Student: The target is a DUF6894 domain-containing protein from the Rhizobium/Agrobacterium group: MPHYFFHLITADGTERDDEGINFPDLEKAKADAQSSLSEMASDDMAGGRATKYKGVEIADSQGNVVAKVNVNNSVN

The starting antibody Fv, numbered sequentially along each of its heavy (HC) and light (LC) chains, is: VH: QVQLVESGGGVVQPGRSLRLSCASSGFNFNSGGIHWVRQPPGKGLEWVAFIRLATDEKYYSDSVKGRFTISRDNSKNTVYLQMNSLRAEDTALYYCARDFPREWYAPTPAYWGQGTLVTVSS VL: EIVLTQSPSSLSASVQDRVTITCRASQVIRKRLAWFQQKPGKAPKLLIYAADKLRSGVPSRFRGSGSGTDFTLTISSLQPEDFATYYCQQSFSNQFTFGGGTKVDIK

Predicted complex (target, then binder):
């Protein structure tokens, strides 16, 4: 199963994922990232806080960025 | 909003089996994961199992490995805990919990149900 | 499995006291540590994740710190609603063990 790294992009820079997660394919990894960002935005809104997150860069095991998911595109 | 409701608890004899259900709503059931966490009466929290919903990867604490099985039914947005070969020390309030998805590699149980009580006694 | 040792197991404190609770991991877990608050008859509530990140809606008097093996939860000015039991939990290597808990009682 392919291994992906989810680097969180913030106003202050990138929070790197050194561990990674196995996903069956990139589309499932992207869908998980989109869902997660939507949940984070909803949680911040419910708490009355502005989010500092801009998105997630998904990298493969060789370090290549294979997808980018943005907070404003995480509508579902 | 995220909601989880545990069910299936009861009184059973040692060596018997029981299946718990965690009915859920308010989140994407194909992403993140679900924990089972138990608390014996008057004691602390003990992690039991985790399932990553996108991958169906399953992890168990050493105390239940080989006896308990976590599973799910996507059509019902429900996670199950099949508990076999039950022992007195399995007596506890069993919670299911939805992870907080910010740290994908370190799922943290952020949204909790009310719990369902399992009593294993003669 | 990774063992988390919390100290103290209980403490008594007054409103407005500064309270410090520690959690020590049996191996390096980086920042894969969370803190929970639990009141009697209630499910646990997540306060801090990733060692030092405050969950939204949690008062800023709660602060987490530490990395590696030694972690601390600090309540800078204890309020009446903060009397509860506190648990640390680690999430390193797909193991999600809890510490033994610290009960914070009114003095």
């Amino acid at each position: 199963m392919p291994h992906y790294f989810f680097h969180l992009i913030t106003a202050d820079g990138t929070e790197r994922d050194d561990e990674g997660i196995n996903f069956p394919d990139l589309e499932k990894a992207k869908a998980d990232a989109q869902s997660s960002l939507s949940e984070m935005a909803s949680d911040d809104m419910a708490g009355g806080r502005a989010t500092k997150y801009k998105g997630v860069e998904i990298a493969d095991s060789q370090g290549n960025v294979v997808a980018k998911v943005n907070v404003n595109n995480s509508v579902n | 909003q995220v909601q989880l409701v545990e069910s299936g608890g009861g009184v059973v004899q040692p060596g018997r089996s029981l299946r718990l259900s965690c009915a859920s709503s308010g989140f994407n059931f194909n992403s993140g994961g679900i924990h089972w966490v138990r608390q014996p009466p008057g004691k602390g929290l003990e992690w039991v199992a985790f399932i990553r919903l996108a991958t169906d990867e399953k992890y168990y604490s050493d105390s239940v490995k080989g006896r308990f099985t976590i599973s799910r039914d996507n059509s019902k947005n429900t996670v199950y805990l099949q508990m076999n070969s039950l022992r007195a020390e399995d007596t506890a309030l069993y919670y299911c919990a939805r992870d907080f998805p910010r740290e994908w590699y370190a799922p943290t149980p952020a949204y909790w149900g009310q719990g369902t009580l399992v009593t294993v006694s003669s | 499995e990774i063992v988390l040792t919390q100290s103290p197991s209980s403490l008594s404190a007054s409103v407005q006291d500064r309270v410090t609770i520690t959690c020590r991991a049996s191996q390096v877990i980086r920042k894969r540590l969370a803190w929970f608050q639990q009141k009697p008859g209630k499910a646990p509530k997540l306060l801090i994740y990733a060692a030092d990140k405050l969950r939204s809606g949690v008062p800023s008097r709660f602060r987490g710190s530490g990395s590696g093996t030694d972690f601390t939860l600090t309540i800078s000015s204890l309020q009446p609603e903060d009397f509860a039991t506190y648990y640390c939990q680690q999430s390193f290597s797909n193991q999600f063990t809890f510490g033994g808990g610290t009960k914070v009682d009114i003095k």

Tutor: Every structure and every effect on binding here is a computed prediction, not a measurement.

Student: Where does HC Tyr105→Glu with HC Tyr111→Leu stand against the start?

Tutor: Behind it in predicted binding. HC Tyr105 lies against the target's Asp17 and Glu19, and HC Tyr111 grazes its Asp43. The mutant can't be placed reliably, but a glutamate beside two acids may be repelled.

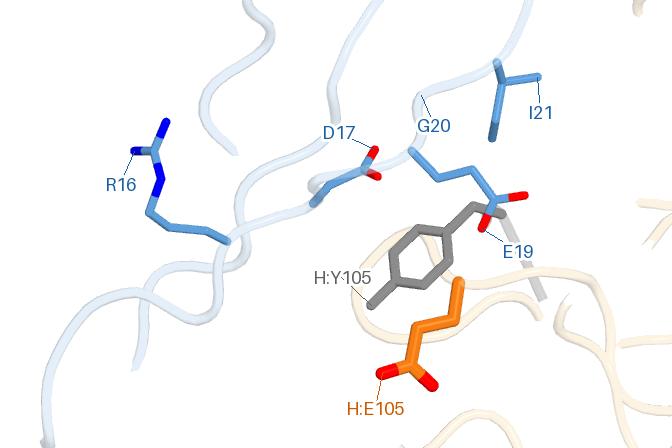
HC Tyr105→Glu laid onto the earlier pose, with the old side chain gray, the new one orange, and target residues including Asp17 and Glu19 blue. In every panel, a dashed line is a polar contact in that particular model; the text follows the consensus of the predictions, so the two can differ.

Student: Does a mutant with HC Ser31→Ile, LC Arg55→Ile and LC Ser93→Tyr hold on more tightly?

Tutor: Seemingly not; its predicted grip loosens. Its placement is uncertain, but isoleucine can replace neither HC Ser31's hydrogen bond to target Ser35 nor LC Arg55's salt bridge to target Asp43. LC Ser93 has no stable contact to lose.

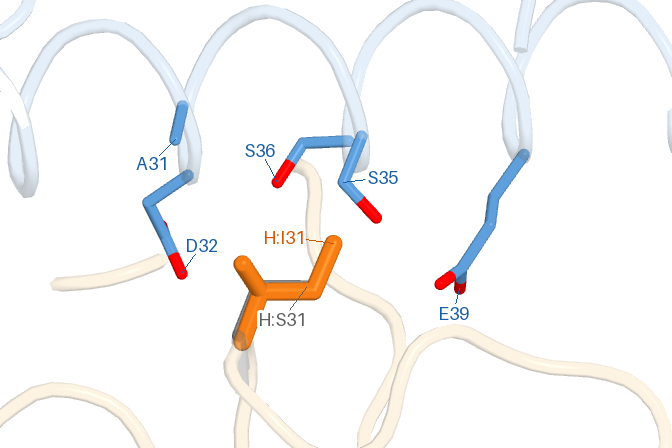
HC Ser31→Ile laid onto the earlier pose, near target Asp32 and Ser35.

Student: What's the effect of HC Tyr105→Gln with LC Arg30→Lys?

Tutor: Positive, by prediction, so this becomes the working design. HC Gln105 trades the tyrosine's acidic neighbours for target Gly20 and Ile21, hydrogen-bonding to the glycine's backbone. Where LC Arg30 only brushes target Asp18, the lysine forms a salt bridge with target Glu19. Either swap could be responsible.

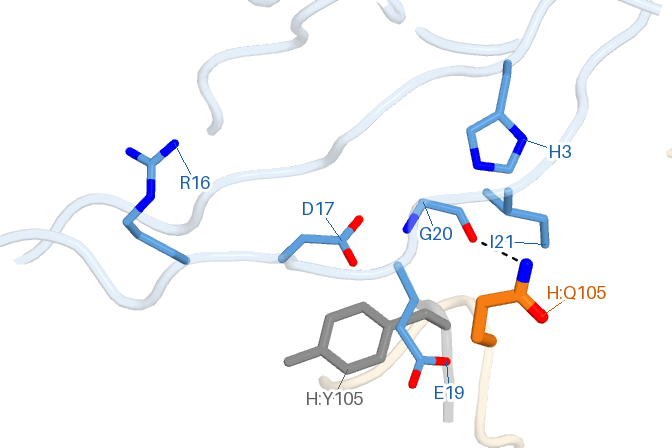
HC Tyr105→Gln near target Glu19, Gly20 and Ile21.

Student: Would HC Ala106→Leu with LC Lys30→Arg outcompete the working design?

Tutor: No, it's expected to lose badly. HC Ala106 has no regular partner, while LC Lys30 pairs with target Glu19. Arginine keeps the charge, so shape or leucine's bulk may matter, but the mutant's structure is too uncertain to tell.

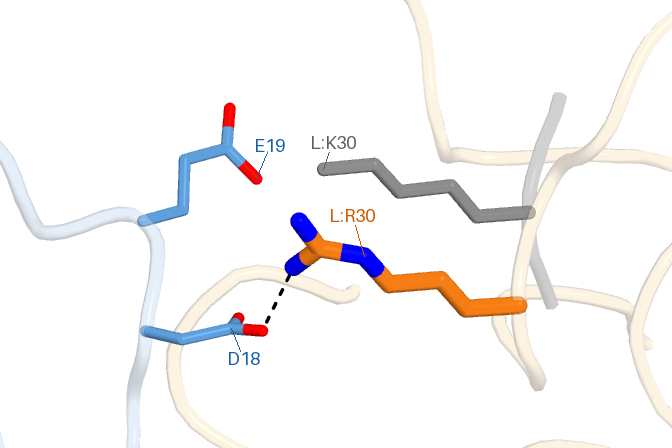
LC Lys30→Arg near target Asp18 and Glu19.

Student: Is LC Tyr49→Leu with LC Arg55→Tyr and LC Ser56→Met worth synthesizing?

Tutor: No, predicted binding is far worse. No dependable pose emerges. The swaps probably cost LC Arg55's salt bridge to target Asp43 and LC Ser56's hydrogen bond to target Asp44, while LC Tyr49 only skims target Tyr53.

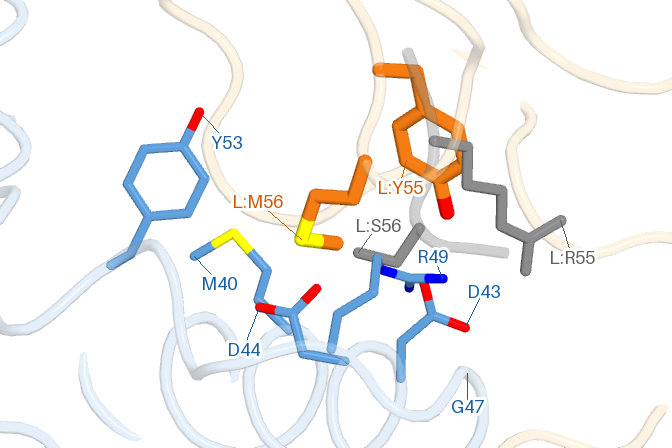
LC Ser56→Met and LC Arg55→Tyr near target Asp43, Asp44 and Arg49.

Student: HC Phe100→Tyr with HC Arg102→Glu: keep, cut, or indifferent?

Tutor: Cut; modelled binding worsens sharply. HC Arg102 rests against target Met40 and Tyr53 and pairs with target Asp44, so reversing its charge plausibly brings repulsion. HC Phe100 just grazes target Asp43. The new contacts are unresolved.

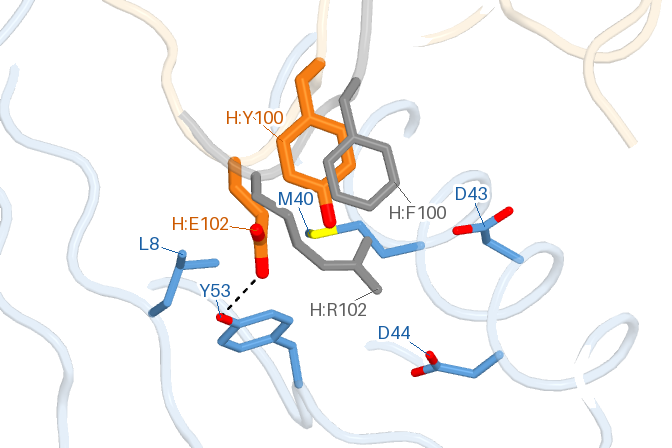
HC Arg102→Glu and HC Phe100→Tyr near target Met40, Asp43 and Asp44.

Student: Where do HC Pro101→Ser, HC Arg102→Phe and HC Gln105→Phe leave us?

Tutor: Behind the working design, by prediction. The first two positions give up their packing around target Met40 and the bridge to target Asp44, and scarcely reach target Ser36. HC Phe105 meets target Leu8 but loses glutamine's hydrogen bond. The losses seem to outweigh that new contact.

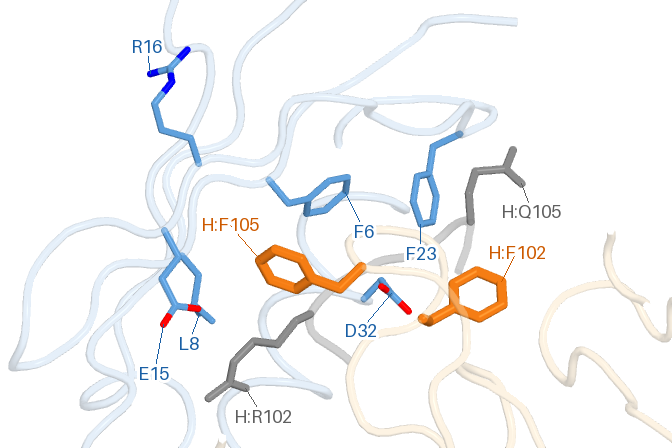
HC Arg102→Phe and HC Gln105→Phe near target Phe6, Leu8 and Phe23, with the old binder laid onto the new pose.

Student: Does HC Ala54→Glu with LC Ser56→Phe tighten the hold?

Tutor: Seemingly not; the computed hold weakens greatly, with no trustworthy pose. HC Ala54 sits against target Phe23, a nonpolar ring likely to suit a charge poorly. Phenylalanine also lacks a hydroxyl, so LC Ser56's hydrogen bond to target Asp44 may go.

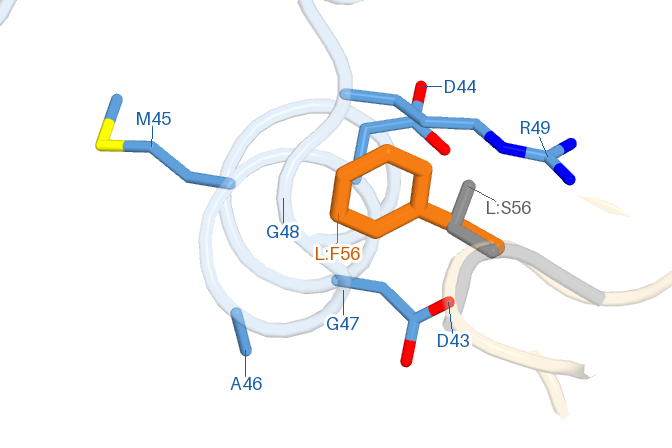
LC Ser56→Phe laid onto the earlier pose, near target Asp43, Asp44 and Arg49.

Student: What's the effect of HC Tyr111→Trp with LC Tyr49→Ile?

Tutor: Negative, as modelled. Tryptophan keeps the hydrogen bond to target Asp43, while isoleucine drops a faint touch on target Tyr53. The cost may lie elsewhere: HC Arg102 leaves target Tyr53, HC Trp104 leaves target Phe23, and LC Lys30 loses its salt bridge.

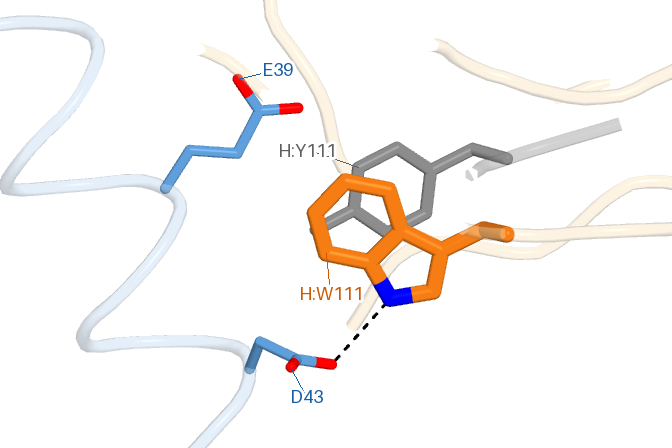
HC Tyr111→Trp near target Glu39 and Asp43.

Student: Would HC Asn30→Arg with LC Leu54→Met beat the working design to the target?

Tutor: No, it's predicted to lose heavily. HC Asn30 hardly meets target Asp32, and LC Leu54 only brushes target Arg49. The mutant's placement is unclear, and those faint contacts don't explain the drop.

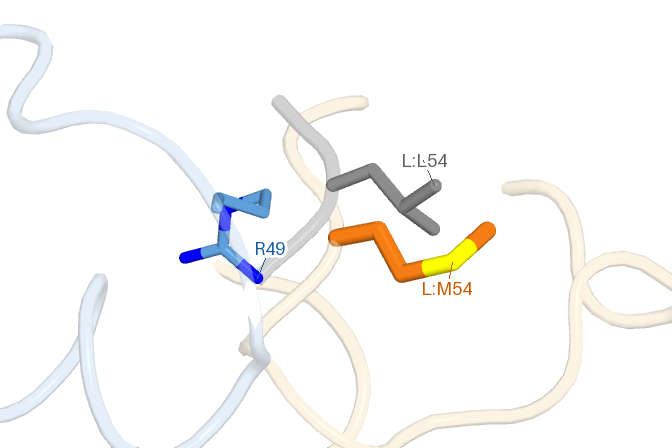
LC Leu54→Met near target Arg49.

Student: Is HC Phe100→Ile with HC Trp104→Thr worth making?

Tutor: No, it's expected to bind far worse. HC Trp104 nestles among target Phe6, Leu8, Ile21 and Phe23 and hydrogen-bonds to target Asp32, whereas HC Phe100 merely skims target Asp43. The new arrangement is uncertain, but threonine is probably too small to fill that hydrophobic pocket.

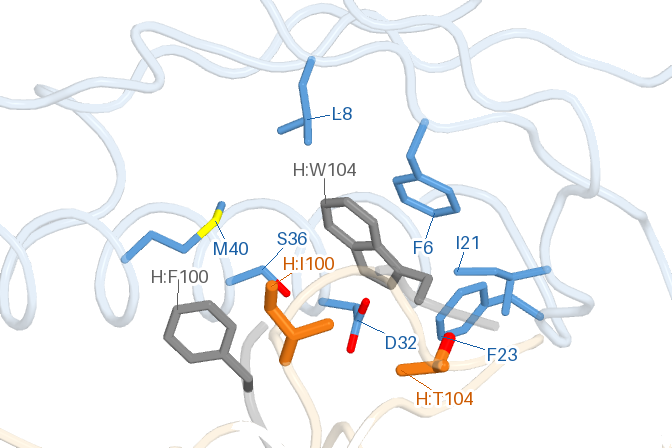
HC Trp104→Thr and HC Phe100→Ile near target Phe6, Leu8, Ile21, Phe23 and Met40.

Student: What's the call on HC Arg102→Val with LC Lys30→Tyr?

Tutor: Cut; predicted binding falls steeply. The mutant finds no reliable position, and neither neutral replacement can keep the old salt bridges, to target Asp44 and Glu19 respectively. This acidic surface seems to reward those positive charges.

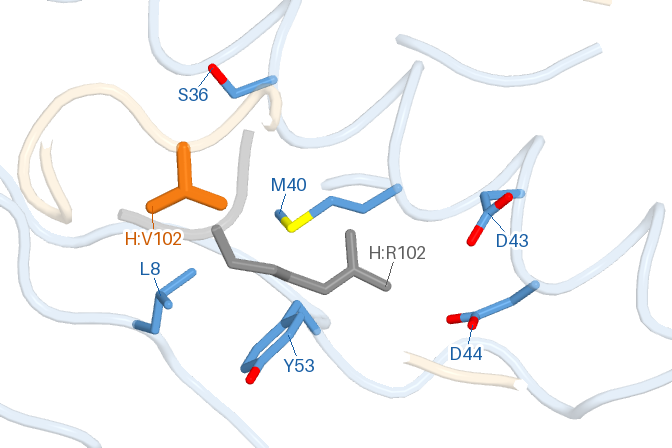
HC Arg102→Val near target Met40, Asp44 and Tyr53.

Student: Where does HC Ala54→Ile with LC Leu54→Phe stand?

Tutor: Far ahead in predicted binding, and it becomes the working design. Alanine reaches only target Phe23; isoleucine adds target Lys28, Ala31 and Asp32. LC Phe54 loses leucine's slight contact with target Arg49. Elsewhere, HC Pro101 lets go as HC Phe100 and Arg102 take up target Glu39 and Ser36. Isoleucine's fuller packing is a plausible cause, though the swaps aren't tested separately.

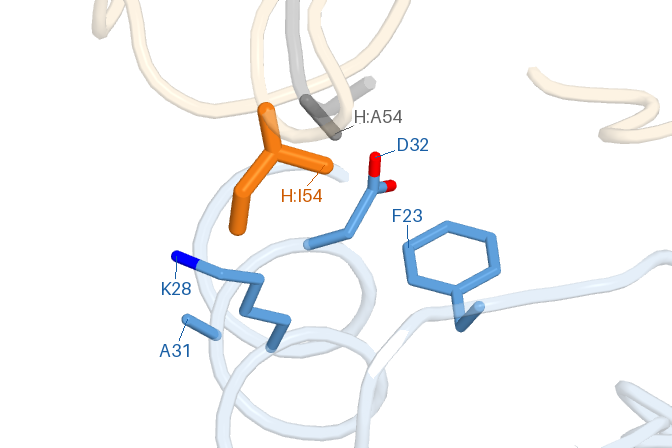
HC Ala54→Ile near target Phe23, Lys28, Ala31 and Asp32.

Student: Does a mutant with HC Arg98→Pro, HC Phe100→Tyr and LC Ser56→Thr grip more tightly?

Tutor: Seemingly not; its modelled grip is much looser and its pose unresolved. Proline can't keep HC Arg98's salt bridge to target Glu39 and may distort the loop. The other swaps could disturb HC Phe100's fit against target Glu39, Met40 and Asp43, or LC Ser56's hydrogen bond, now to target Arg49.

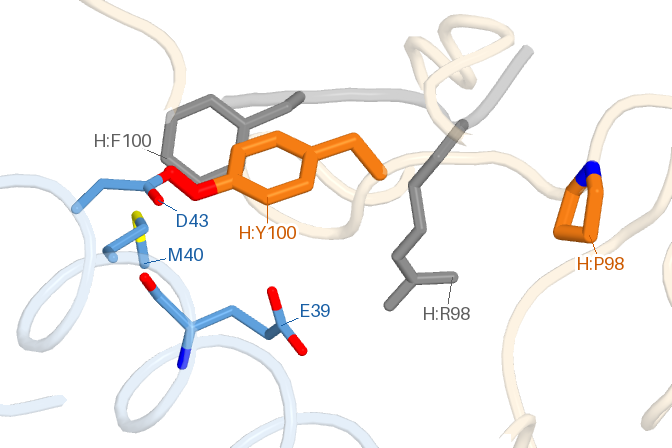
HC Phe100→Tyr and HC Arg98→Pro near target Glu39, Met40 and Asp43.

Student: What's the effect of HC Gln105→Phe, LC Lys53→Asn and LC Phe54→Leu together?

Tutor: Positive, by prediction, making this the working design. The pose shifts. HC Gln105 by now only grazes target Glu19, Gly20 and Ile21, whereas phenylalanine settles against target Leu8, Met40 and Tyr53, a good match for a nonpolar ring. LC Asn53 trades a salt bridge with target Glu15 for packing and a hydrogen bond with target Tyr53, and the restored LC Leu54 bonds through its backbone to target Arg49. The earlier mutant with HC Phe105 also replaces HC Pro101 and Arg102, which may explain its different fate.

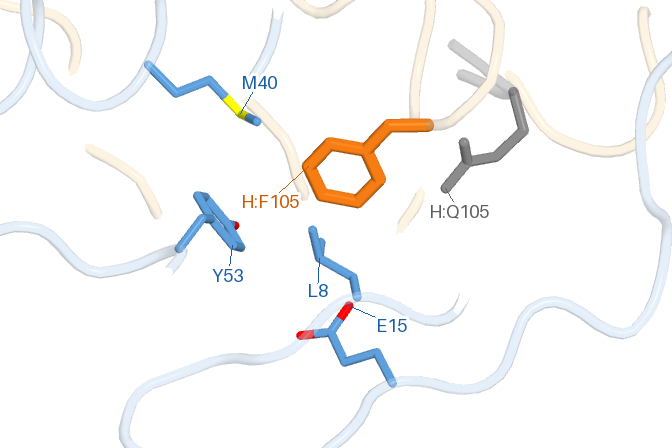
HC Gln105→Phe near target Leu8, Met40 and Tyr53, with the old binder laid onto the new pose.

Student: Would LC Lys30→Arg with LC Asn53→Lys and LC Phe96→Leu outcompete that?

Tutor: No, it's expected to lose by a wide margin, and it adopts a different pose. LC Lys30's bridges to target Asp18 and Glu19 give way to an arginine bridge with target Asp43. LC residue 53 leaves target Tyr53 to pair with target Asp32, and LC residue 96 has no consistent contact either way. The new salt bridges apparently don't make up for the old fit.

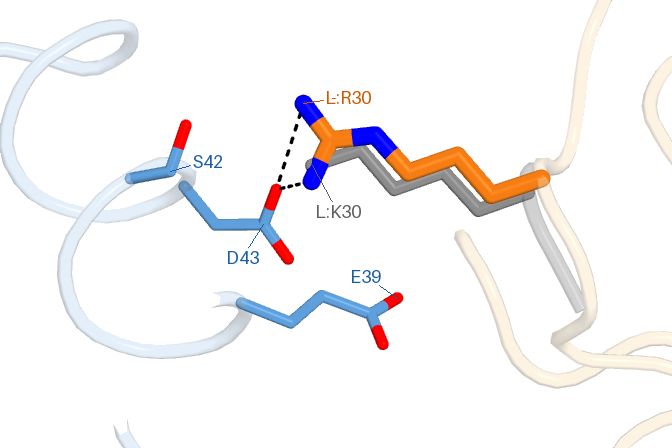
LC Lys30→Arg near target Glu39, Ser42 and Asp43, with the old binder laid onto the new pose.

Student: Is HC Phe100→Ile with LC Leu54→Met worth synthesizing?

Tutor: No, computed binding is far worse, and the mutant can't be positioned with confidence. Isoleucine may not cover target Glu39, Met40 and Asp43 as the flat ring does. LC Leu54 bonds to target Arg49 through its backbone, which methionine shares, so that contact offers no clear explanation.

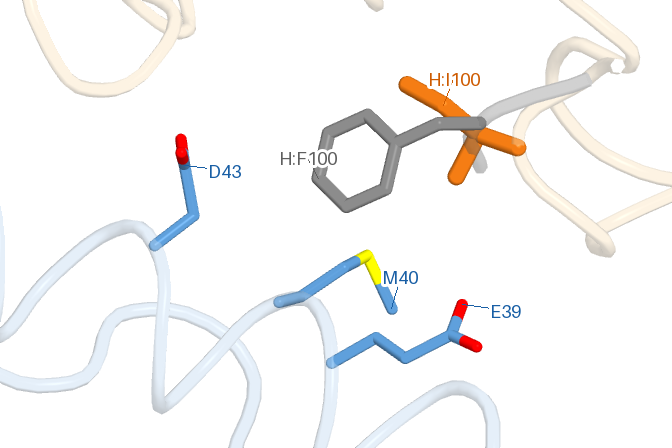
HC Phe100→Ile laid onto the earlier pose, near target Glu39, Met40 and Asp43.

Student: Which design is best overall?

Tutor: The one carrying HC Ala54→Ile, HC Tyr105→Phe, LC Arg30→Lys and LC Lys53→Asn. It is predicted to bind far better than the start, with a confidently modelled interface. Its sequence is: VH: QVQLVESGGGVVQPGRSLRLSCASSGFNFNSGGIHWVRQPPGKGLEWVAFIRLITDEKYYSDSVKGRFTISRDNSKNTVYLQMNSLRAEDTALYYCARDFPREWFAPTPAYWGQGTLVTVSS VL: EIVLTQSPSSLSASVQDRVTITCRASQVIKKRLAWFQQKPGKAPKLLIYAADNLRSGVPSRFRGSGSGTDFTLTISSLQPEDFATYYCQQSFSNQFTFGGGTKVDIK

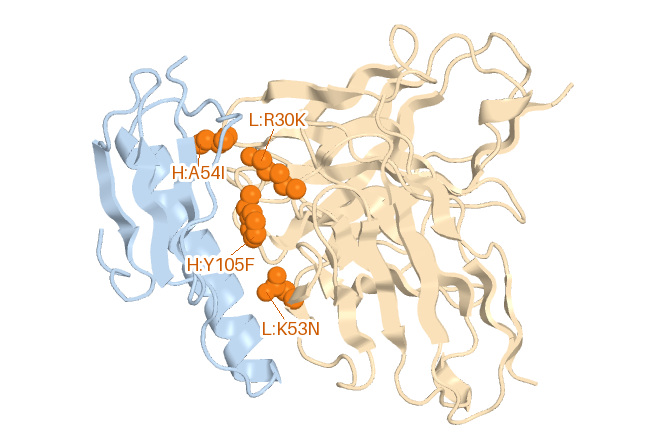
The whole final complex, with the target pale blue, the binder pale orange, and side chains that differ from the start as orange spheres.

Student: So what does this target want from a binder?

Tutor: The predictions favor a hydrophobic centre flanked by positive charges. HC Trp104 fills the pocket around target Phe6, Leu8 and Ile21, the rings of HC Phe100 and Phe105 lie against target Met40, and the branched, nonpolar HC Ile54 covers target Phe23. Around them, HC Arg102 pairs with target Asp32 and Glu39, LC Lys30 and Arg32 with target Glu19, and LC Arg55 with target Asp43. Small polar residues, LC Asn53 and Ser56, hydrogen-bond to target Tyr53 and Asp43.

The swaps all come in groups, so single-position lessons are inferences. Still, the predictions argue against removing those positive charges, putting acids beside the target's acids, shrinking HC Trp104, replacing HC Phe100 or enlarging LC Ser56. Even at equal charge, they lean toward lysine over arginine at LC position 30.